# Side-chain swaps in a minibinder against a C40 family peptidase

The target is a C40 family peptidase from Hyphomicrobiales.

Target sequence: MTHWSGAYVGLPWRAGGRDAQGCDCWGLVRLIYQDVAKIALDPLNGLYVTAEEREDIAAIVAGEMAHGPWFPIEPGAECELDVLLFRCLGLQSHVGVVAGRGLMLHATAGQTSCIERYQDGRWRPRLSGIFRHRDAR

Starting binder sequence: SEELEILKEDLVLLIREKMDRFGLKSAEEIKERMEEILKSGKEDLAKYVKFVLKQIEKFGPKTAEELVEKIKELN

Folding the sequences together gives this model.
Amino acid sequence: MTHWSGAYVGLPWRAGGRDAQGCDCWGLVRLIYQDVAKIALDPLNGLYVTAEEREDIAAIVAGEMAHGPWFPIEPGAECELDVLLFRCLGLQSHVGVVAGRGLMLHATAGQTSCIERYQDGRWRPRLSGIFRHRDAR
Amino acid sequence: SEELEILKEDLVLLIREKMDRFGLKSAEEIKERMEEILKSGKEDLAKYVKFVLKQIEKFGPKTAEELVEKIKELN
Repeated sequence: MTHWSGAYVGLPWRAGGRDAQGCDCWGLVRLIYQDVAKIALDPLNGLYVTAEEREDIAAIVAGEMAHGPWFPIEPGAECELDVLLFRCLGLQSHVGVVAGRGLMLHATAGQTSCIERYQDGRWRPRLSGIFRHRDAR
Repeated sequence: SEELEILKEDLVLLIREKMDRFGLKSAEEIKERMEEILKSGKEDLAKYVKFVLKQIEKFGPKTAEELVEKIKELN
């Protein structure tokens, strides 16, 4: 039995990208939600998870988490498909999707999408929030 | 320290995003892009951009990859 996350490893990264031929961090989350959860997330038009847009991106992400279909989850209570929010360049502007067992799926510039640990290692100190979609599971 | 390693990873991310987005290969192209960001008034980025510019001046790298390697080597 193949876990769903395997289909989303190795996708090319593209700023503003929203499909399997190129996605950024939100684009990857949206693609997974569309395909796996059958939930259409806001594309957050014009959103780039890059350094020069991060202040604007952080404001948009904060608005989405505060006023959109998300509610916060305490660390340790997260489940598959929960969204992880991370600090990059001092701003809460990077996201990933929980794949289970302390693993996430995410996309960063300069590499293809990948599975990484978030409960320890280099992403642990960056973790600033966990969110669940109201229509998921 | 943990704080230094996070800073180094953030700086590398900043540089690699520009390399990927704009096809930048030289350190001079990175320098020009960093200077553009400073002029844009993105205050939260200013300290990171200034740090990258200081490393370019200090080490004189020729390529963007050389710049990245110098940043990874910081103590």

All structures and effects on binding described here come from computation, not experiment.

Trial 1. Leu13Tyr/Leu14Glu/Glu17Asn/Tyr48Phe alters the binder's first and third helices. In the starting design, the first parent, Leu13 rests on target Cys88, Leu14 and Tyr48 lie against Leu89, and Glu17 pairs with Arg54. Relative to the parent, the swaps make the predicted interaction far weaker. No reliable binding pose emerges, so no single swap can be blamed, although a charge beside the target's nonpolar Leu89 may be costly.

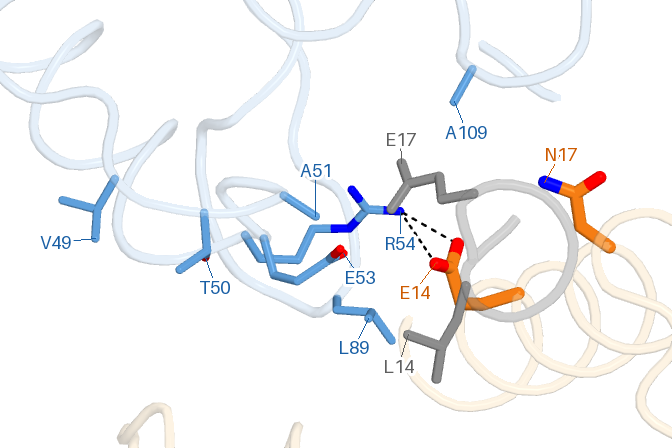
Leu14Glu and Glu17Asn near target Ala51, Arg54 and Leu89, with old side chains gray, new ones orange and target residues blue. Throughout, dashed lines are the polar contacts of just the one model drawn; the discussion ignores those that don't recur across predictions.

Trial 2. Arg21Lys/Asp44His replaces an arginine paired with target Glu53 and a third-helix aspartate lying against Glu55 and Leu91. In this variant, predicted recognition of the target is better, and it becomes the parent. Lys21 settles against target Val49 and Thr50, while His44 hydrogen-bonds to the Leu89 backbone. Removing an acid from beside Glu55 plausibly relieves repulsion, though either swap could contribute.

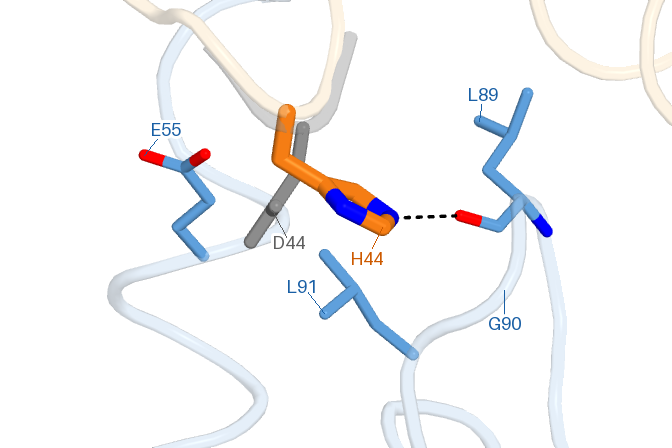
Asp44His with target Glu55, Leu89, Gly90 and Leu91.

Trial 3. Glu9Asp/Arg33Glu changes two salt-bridging residues: Glu9 pairs with target Arg126 and touches Arg122, and second-helix Arg33 pairs with Glu52. For the binder carrying these swaps, the computed association is disfavored relative to the parent. Asp9 only grazes the two arginines, and Glu33 makes no lasting contact. The two lost charge pairs probably account for the decline.

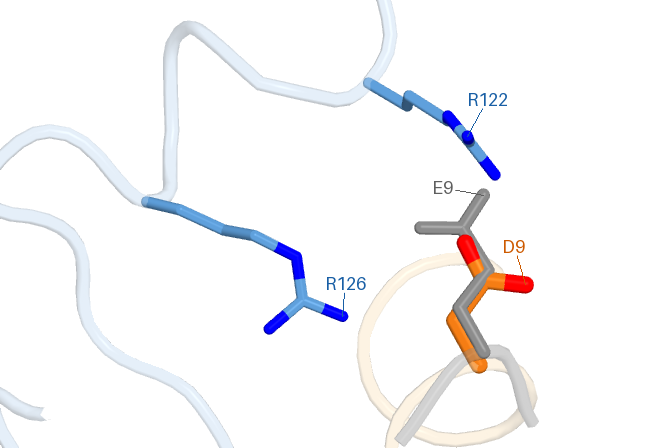
Glu9Asp with target Arg122 and Arg126.

Trial 4. Leu13Met/Lys18Ala/Asp20Ala/Leu74Ala changes the leucine on target Cys88 and trims three side chains. Lys18 only brushes target residues 50 to 52, Asp20 skims Trp13 and Gly110, and Leu74 has no lasting contact. Taken together, the swaps are predicted to favor binding, and all four enter the parent. Met13 keeps the Cys88 contact, Ala20 rests on Trp13, and binder Lys21 now reaches Ala15, Tyr48 and Glu53 of the target. Shedding loosely engaged charges may let the helix seat better, but the credit cannot be divided.

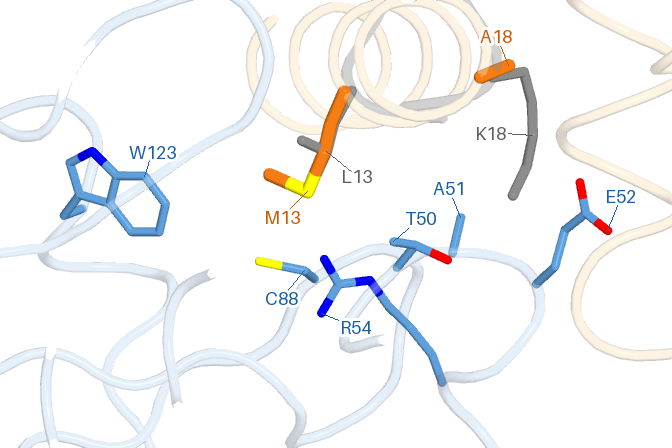
Leu13Met and Lys18Ala with target Thr50, Ala51, Glu52, Cys88 and Trp123.

Trial 5. Asp10Lys/Glu17Leu replaces two first-helix acids. Asp10 pairs with target Arg126 and hydrogen-bonds to the Leu89 backbone. Glu17 pairs with Arg54, touches Thr50 and Ala109, and hydrogen-bonds to the Ala51 backbone. The swaps make the modelled interaction far weaker than the parent's. The binder has no dependable placement, perhaps because lysine would face a like charge in Arg126 and leucine's side chain cannot hydrogen-bond.

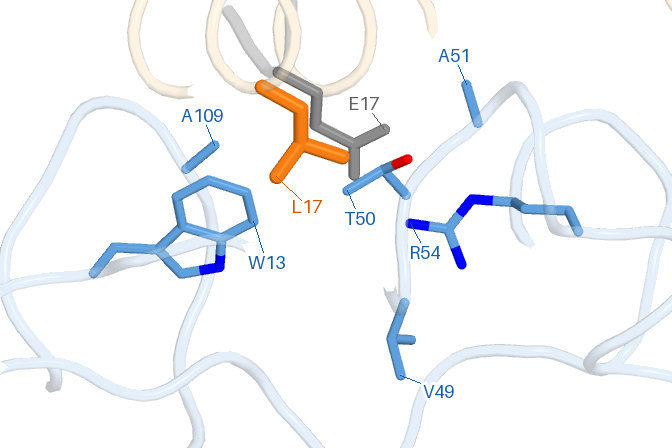
Glu17Leu, laid onto the parent's pose, with target Thr50, Ala51, Arg54 and Ala109.

Trial 6. Glu9Tyr/Glu17Trp/Lys21Tyr/Leu45Lys changes the binder's partners for target Arg126, Arg54 and Glu53, along with a leucine resting on Ala51 and Glu52. In this variant, predicted recognition is much poorer, and no trustworthy complex forms. Three rings replace three salt bridges at once, so crowding and lost charge pairing are both possible causes.

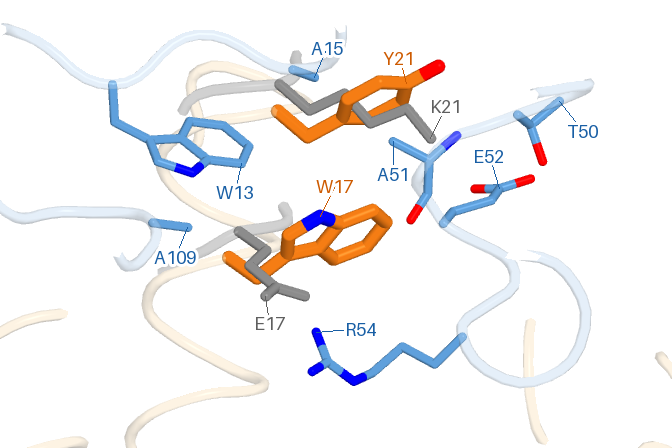
Glu17Trp and Lys21Tyr with target Trp13, Ala15, Thr50 and Arg54.

Trial 7. Ile6Asp/Glu17Val replaces the isoleucine lying on target Pro125 and the glutamate bonded to Ala51 and Arg54. With these swaps, the computed association is disfavored relative to the parent. Asp6 gains salt bridges to target Arg87 and Arg126 but leaves Pro125, while Val17 keeps only nonpolar contacts with Ala51 and Ala109. The new charge pairs apparently do not repay the losses.

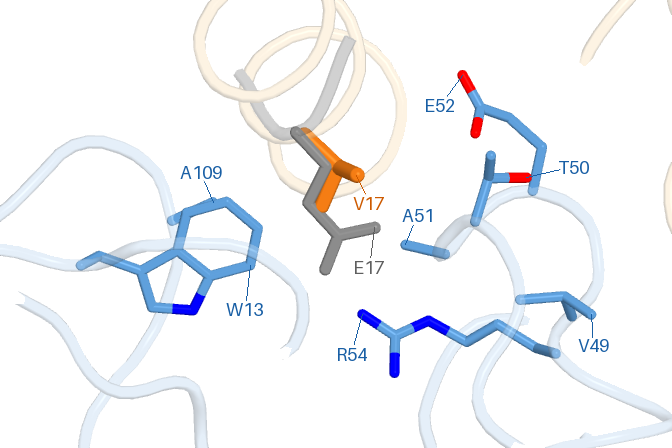
Glu17Val with target Thr50, Ala51, Arg54 and Ala109.

Trial 8. In Met13His/Glu17Ile/Phe22Met/Tyr48Phe, the outgoing residues touch target Cys88, Arg54, Glu52 (faintly) and Leu89, respectively. As a set, the swaps are predicted to disfavor binding strongly. His13 hydrogen-bonds to target Arg54, and Ile17 and Phe48 retain nonpolar contacts. However, neither keeps its predecessor's hydrogen bond to the target backbone, at Ala51 and Gly90, which may explain part of the loss.

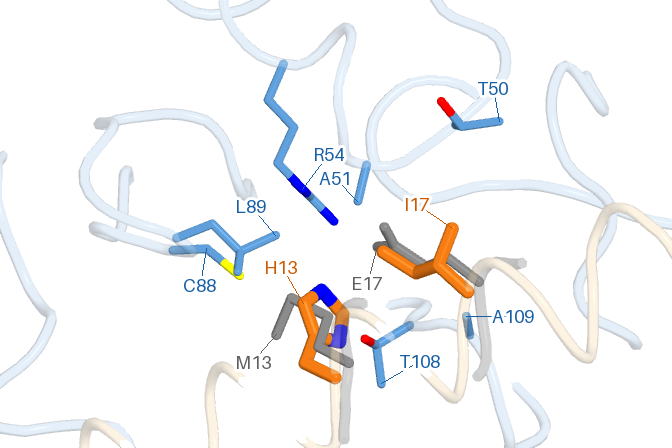
Glu17Ile and Met13His with target Ala51, Arg54, Cys88 and Leu89.

Trial 9. Glu9Arg/Lys42Arg replaces an acid paired with target Arg126 and a loop lysine hydrogen-bonded to the Glu52 backbone. Relative to the parent, the swaps make the predicted interaction far weaker. Arg42 keeps its hydrogen bond and adds a salt bridge to target Asp56, whereas Arg9 sits close to Arg126. Repulsion between these last two arginines is the likely cause.

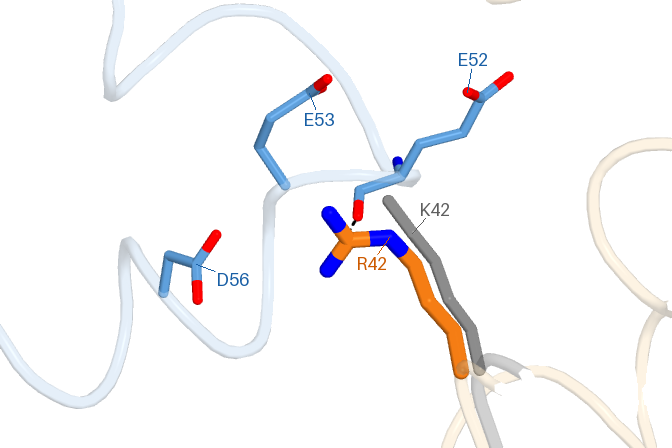
Lys42Arg with target Glu52, Glu53 and Asp56.

Trial 10. Arg33His replaces the arginine that pairs with target Glu52. In this variant, modelled recognition is essentially intact, and the parent is retained. His33 hydrogen-bonds to the same glutamate, suggesting that a hydrogen bond serves about as well as a salt bridge here.

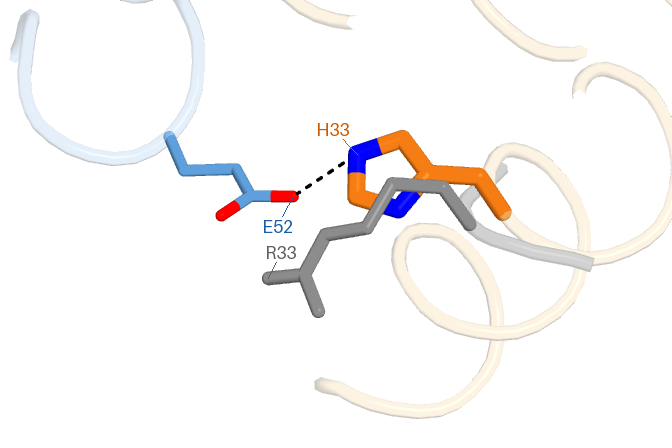
Arg33His with target Glu52.

Trial 11. Lys42Arg alone changes the loop residue that touches target Glu52. For this binder, the predicted association is on par with the parent's, and the swap is not kept. Arg42 again adds the bridge to target Asp56, with no evident benefit. This neutrality points to Glu9Arg as the damaging swap in trial 9.

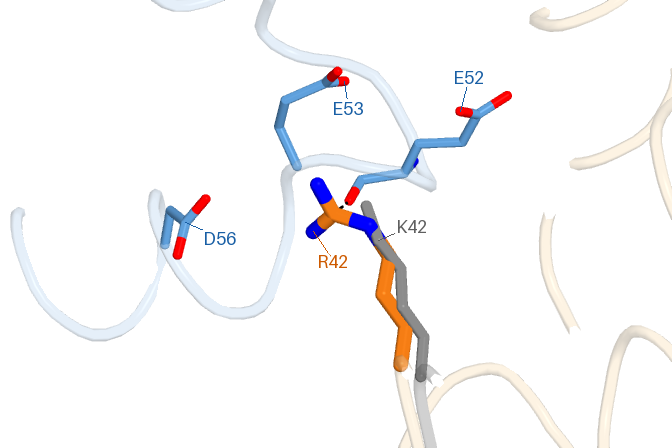
Lys42Arg as a single swap, with target Glu52, Glu53 and Asp56.

Trial 12. Met13Lys/Glu17Ser/Arg33His/Leu45Pro alters all three helices, at residues touching target Cys88, Arg54, Glu52 and Ala51, respectively. Together, the swaps appear in the computation to disfavor binding heavily, and no credible pose is found. Arg33His was tolerated alone, so suspicion falls on the others. Lysine brings charge to a nonpolar contact, serine has little reach, and proline can distort a helix.

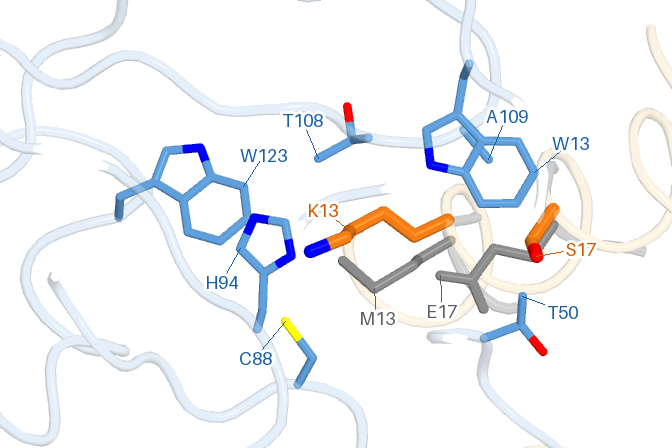
Glu17Ser and Met13Lys, laid onto the parent's pose, with target Thr50, Cys88, Ala109 and Trp123.

Trial 13. Glu9Gln/Asp10Asn/Ala20Leu/Phe22Leu changes both acids paired with target Arg126, the alanine on Trp13 and a phenylalanine grazing Glu52. The swaps make the predicted interaction far weaker than the parent's, leaving the binder's position unresolved. The amides preserve shape but not charge, which suggests that Arg126 needs acidic partners, though the leucines may also matter.

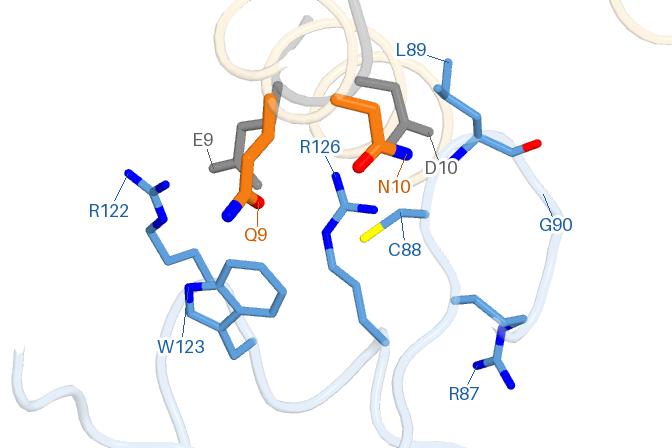
Asp10Asn and Glu9Gln, laid onto the parent's pose, with target Leu89, Arg122 and Arg126.

Trial 14. His44Asp restores the starting residue where histidine hydrogen-bonds to target Glu55 and touches Leu91. In this variant, computed recognition is much poorer. Asp44 still touches both but sets its negative charge beside Glu55, and binder Glu17 loses its bond to the target's Ala51 backbone. This single swap supports the inference that Asp44His helped in trial 2 by removing repulsion.

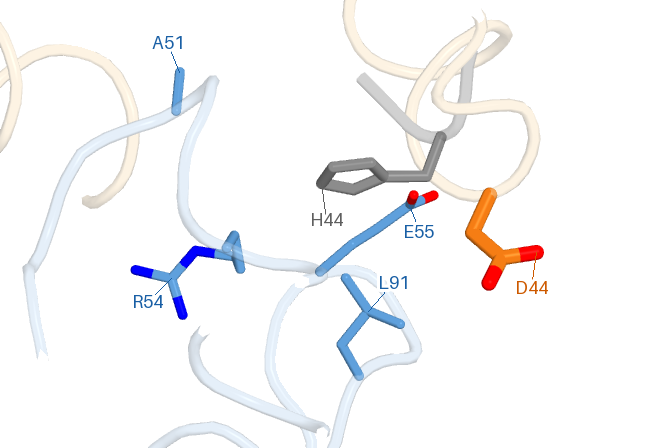
His44Asp with target Ala51, Arg54, Glu55 and Leu91.

Trial 15. Glu2Leu/Glu17Ala replaces acids paired with target Arg124 and Arg54. For this binder, the predicted association is strongly disfavored relative to the parent. Leu2 makes no lasting contact, and Ala17 reaches only target Thr50. Both positions give up polar bonds and packing, so either could be responsible.

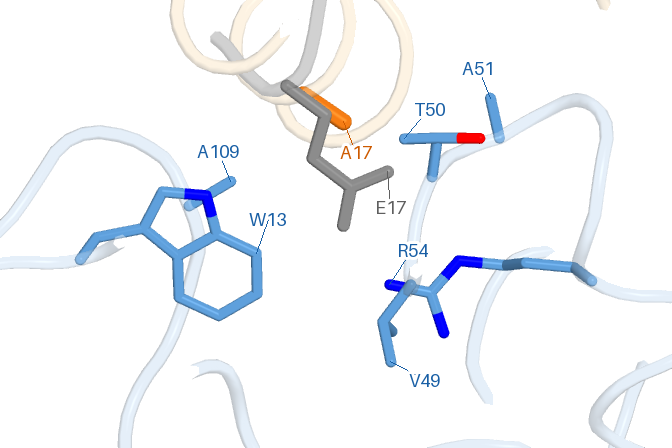
Glu17Ala with target Thr50, Ala51, Arg54 and Ala109.

Trial 16. Glu9Asp/Glu17Met changes the residues bridging to target Arg126 and Arg54. Taken as a pair, the swaps are predicted to disfavor binding sharply. This time Asp9 pairs with both Arg122 and Arg126. Met17 lies against target Thr50, Ala51, Arg54 and Ala109 without polar bonds, and binder Lys21 loses its bridge to Glu53. The damage therefore seems to center on position 17.

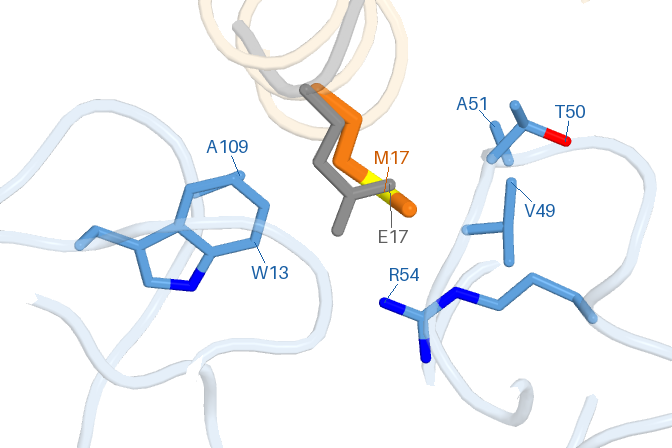
Glu17Met with target Val49, Thr50, Ala51, Arg54 and Ala109.

Trial 17. Glu17Met alone replaces the glutamate bonded to target Arg54 and the Ala51 backbone. Relative to the parent, it makes the modelled interaction far weaker. Met17 touches only target Ala109, and binder Lys21 and Lys42 lose their bonds to Glu53 and Glu52. This swap could account for trial 16 by itself, probably because a flexible, nonpolar side chain anchors this target loop poorly.

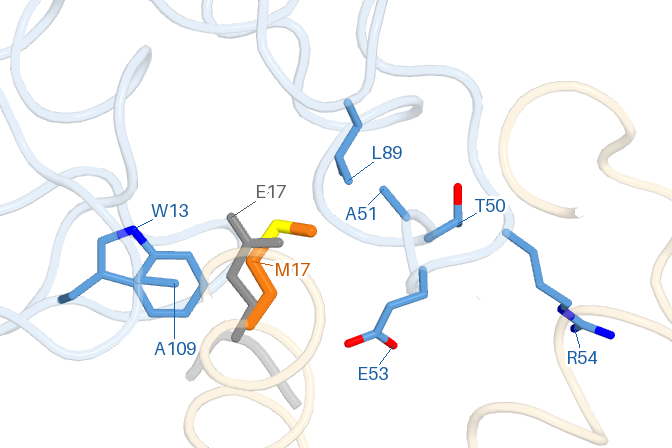
Glu17Met as a single swap, with target Thr50, Ala51, Glu53, Arg54 and Ala109.

Trial 18. Glu17Tyr replaces the same glutamate, with its contacts to target Thr50, Ala51, Arg54 and Ala109. In this variant, predicted recognition is better, and the swap is kept. Tyr17 lies against target Trp13, Val49, Thr50, Ala51 and Ala109 and hydrogen-bonds to the backbone of Val49 and Thr50. Binder Met13 also reaches Trp123. The salt bridges to Arg54 and Glu53 are lost, so charge at position 17 seems dispensable when broad packing comes with hydrogen bonds to the target loop.

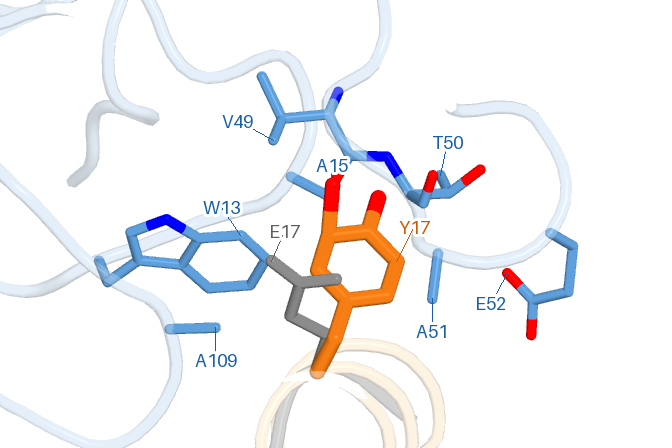
Glu17Tyr with target Trp13, Val49, Thr50, Ala51 and Ala109.

The best design overall carries Leu13Met/Glu17Tyr/Lys18Ala/Asp20Ala/Arg21Lys/Asp44His/Leu74Ala. It is predicted to bind far better than the starting design, with a confidently modelled interface.

Final binder sequence: SEELEILKEDLVMLIRYAMAKFGLKSAEEIKERMEEILKSGKEHLAKYVKFVLKQIEKFGPKTAEELVEKIKEAN

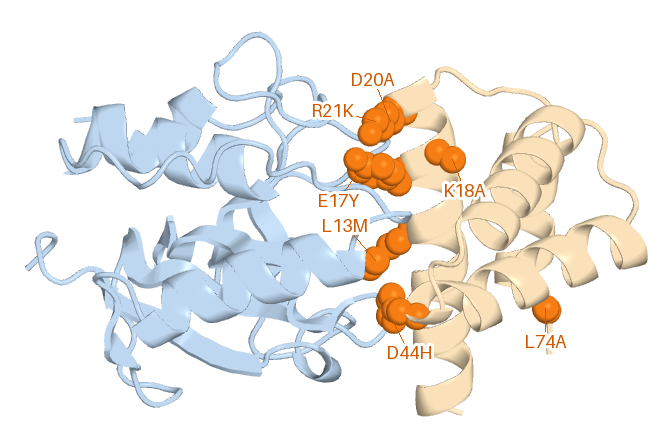
The final complex, with the target pale blue, the binder pale orange and side chains that differ from the start as orange spheres.

The predictions favor a binder whose first helix presents acids at positions 9 and 10 to target Arg126, with nonpolar residues at 6, 13 and 14 covering Pro125, Cys88, Trp123 and Leu89. Alanine suffices at 20, against target Trp13. Most of this evidence comes from combined swaps.

Single swaps give firmer guidance. At position 17, the predictions favor a side chain that both packs against the target's Val49 to Ala51 loop and hydrogen-bonds to its backbone, with tyrosine ahead of glutamate. At 44, they favor histidine over aspartate beside target Glu55. Positions 33 and 42 are more forgiving, accepting arginine or histidine and lysine or arginine, respectively.

The features to avoid, on these predictions, are positive charge facing target Arg126, negative charge facing Glu52 or Glu55, and aliphatic side chains at binder position 17. An added salt bridge does not by itself ensure better predicted binding.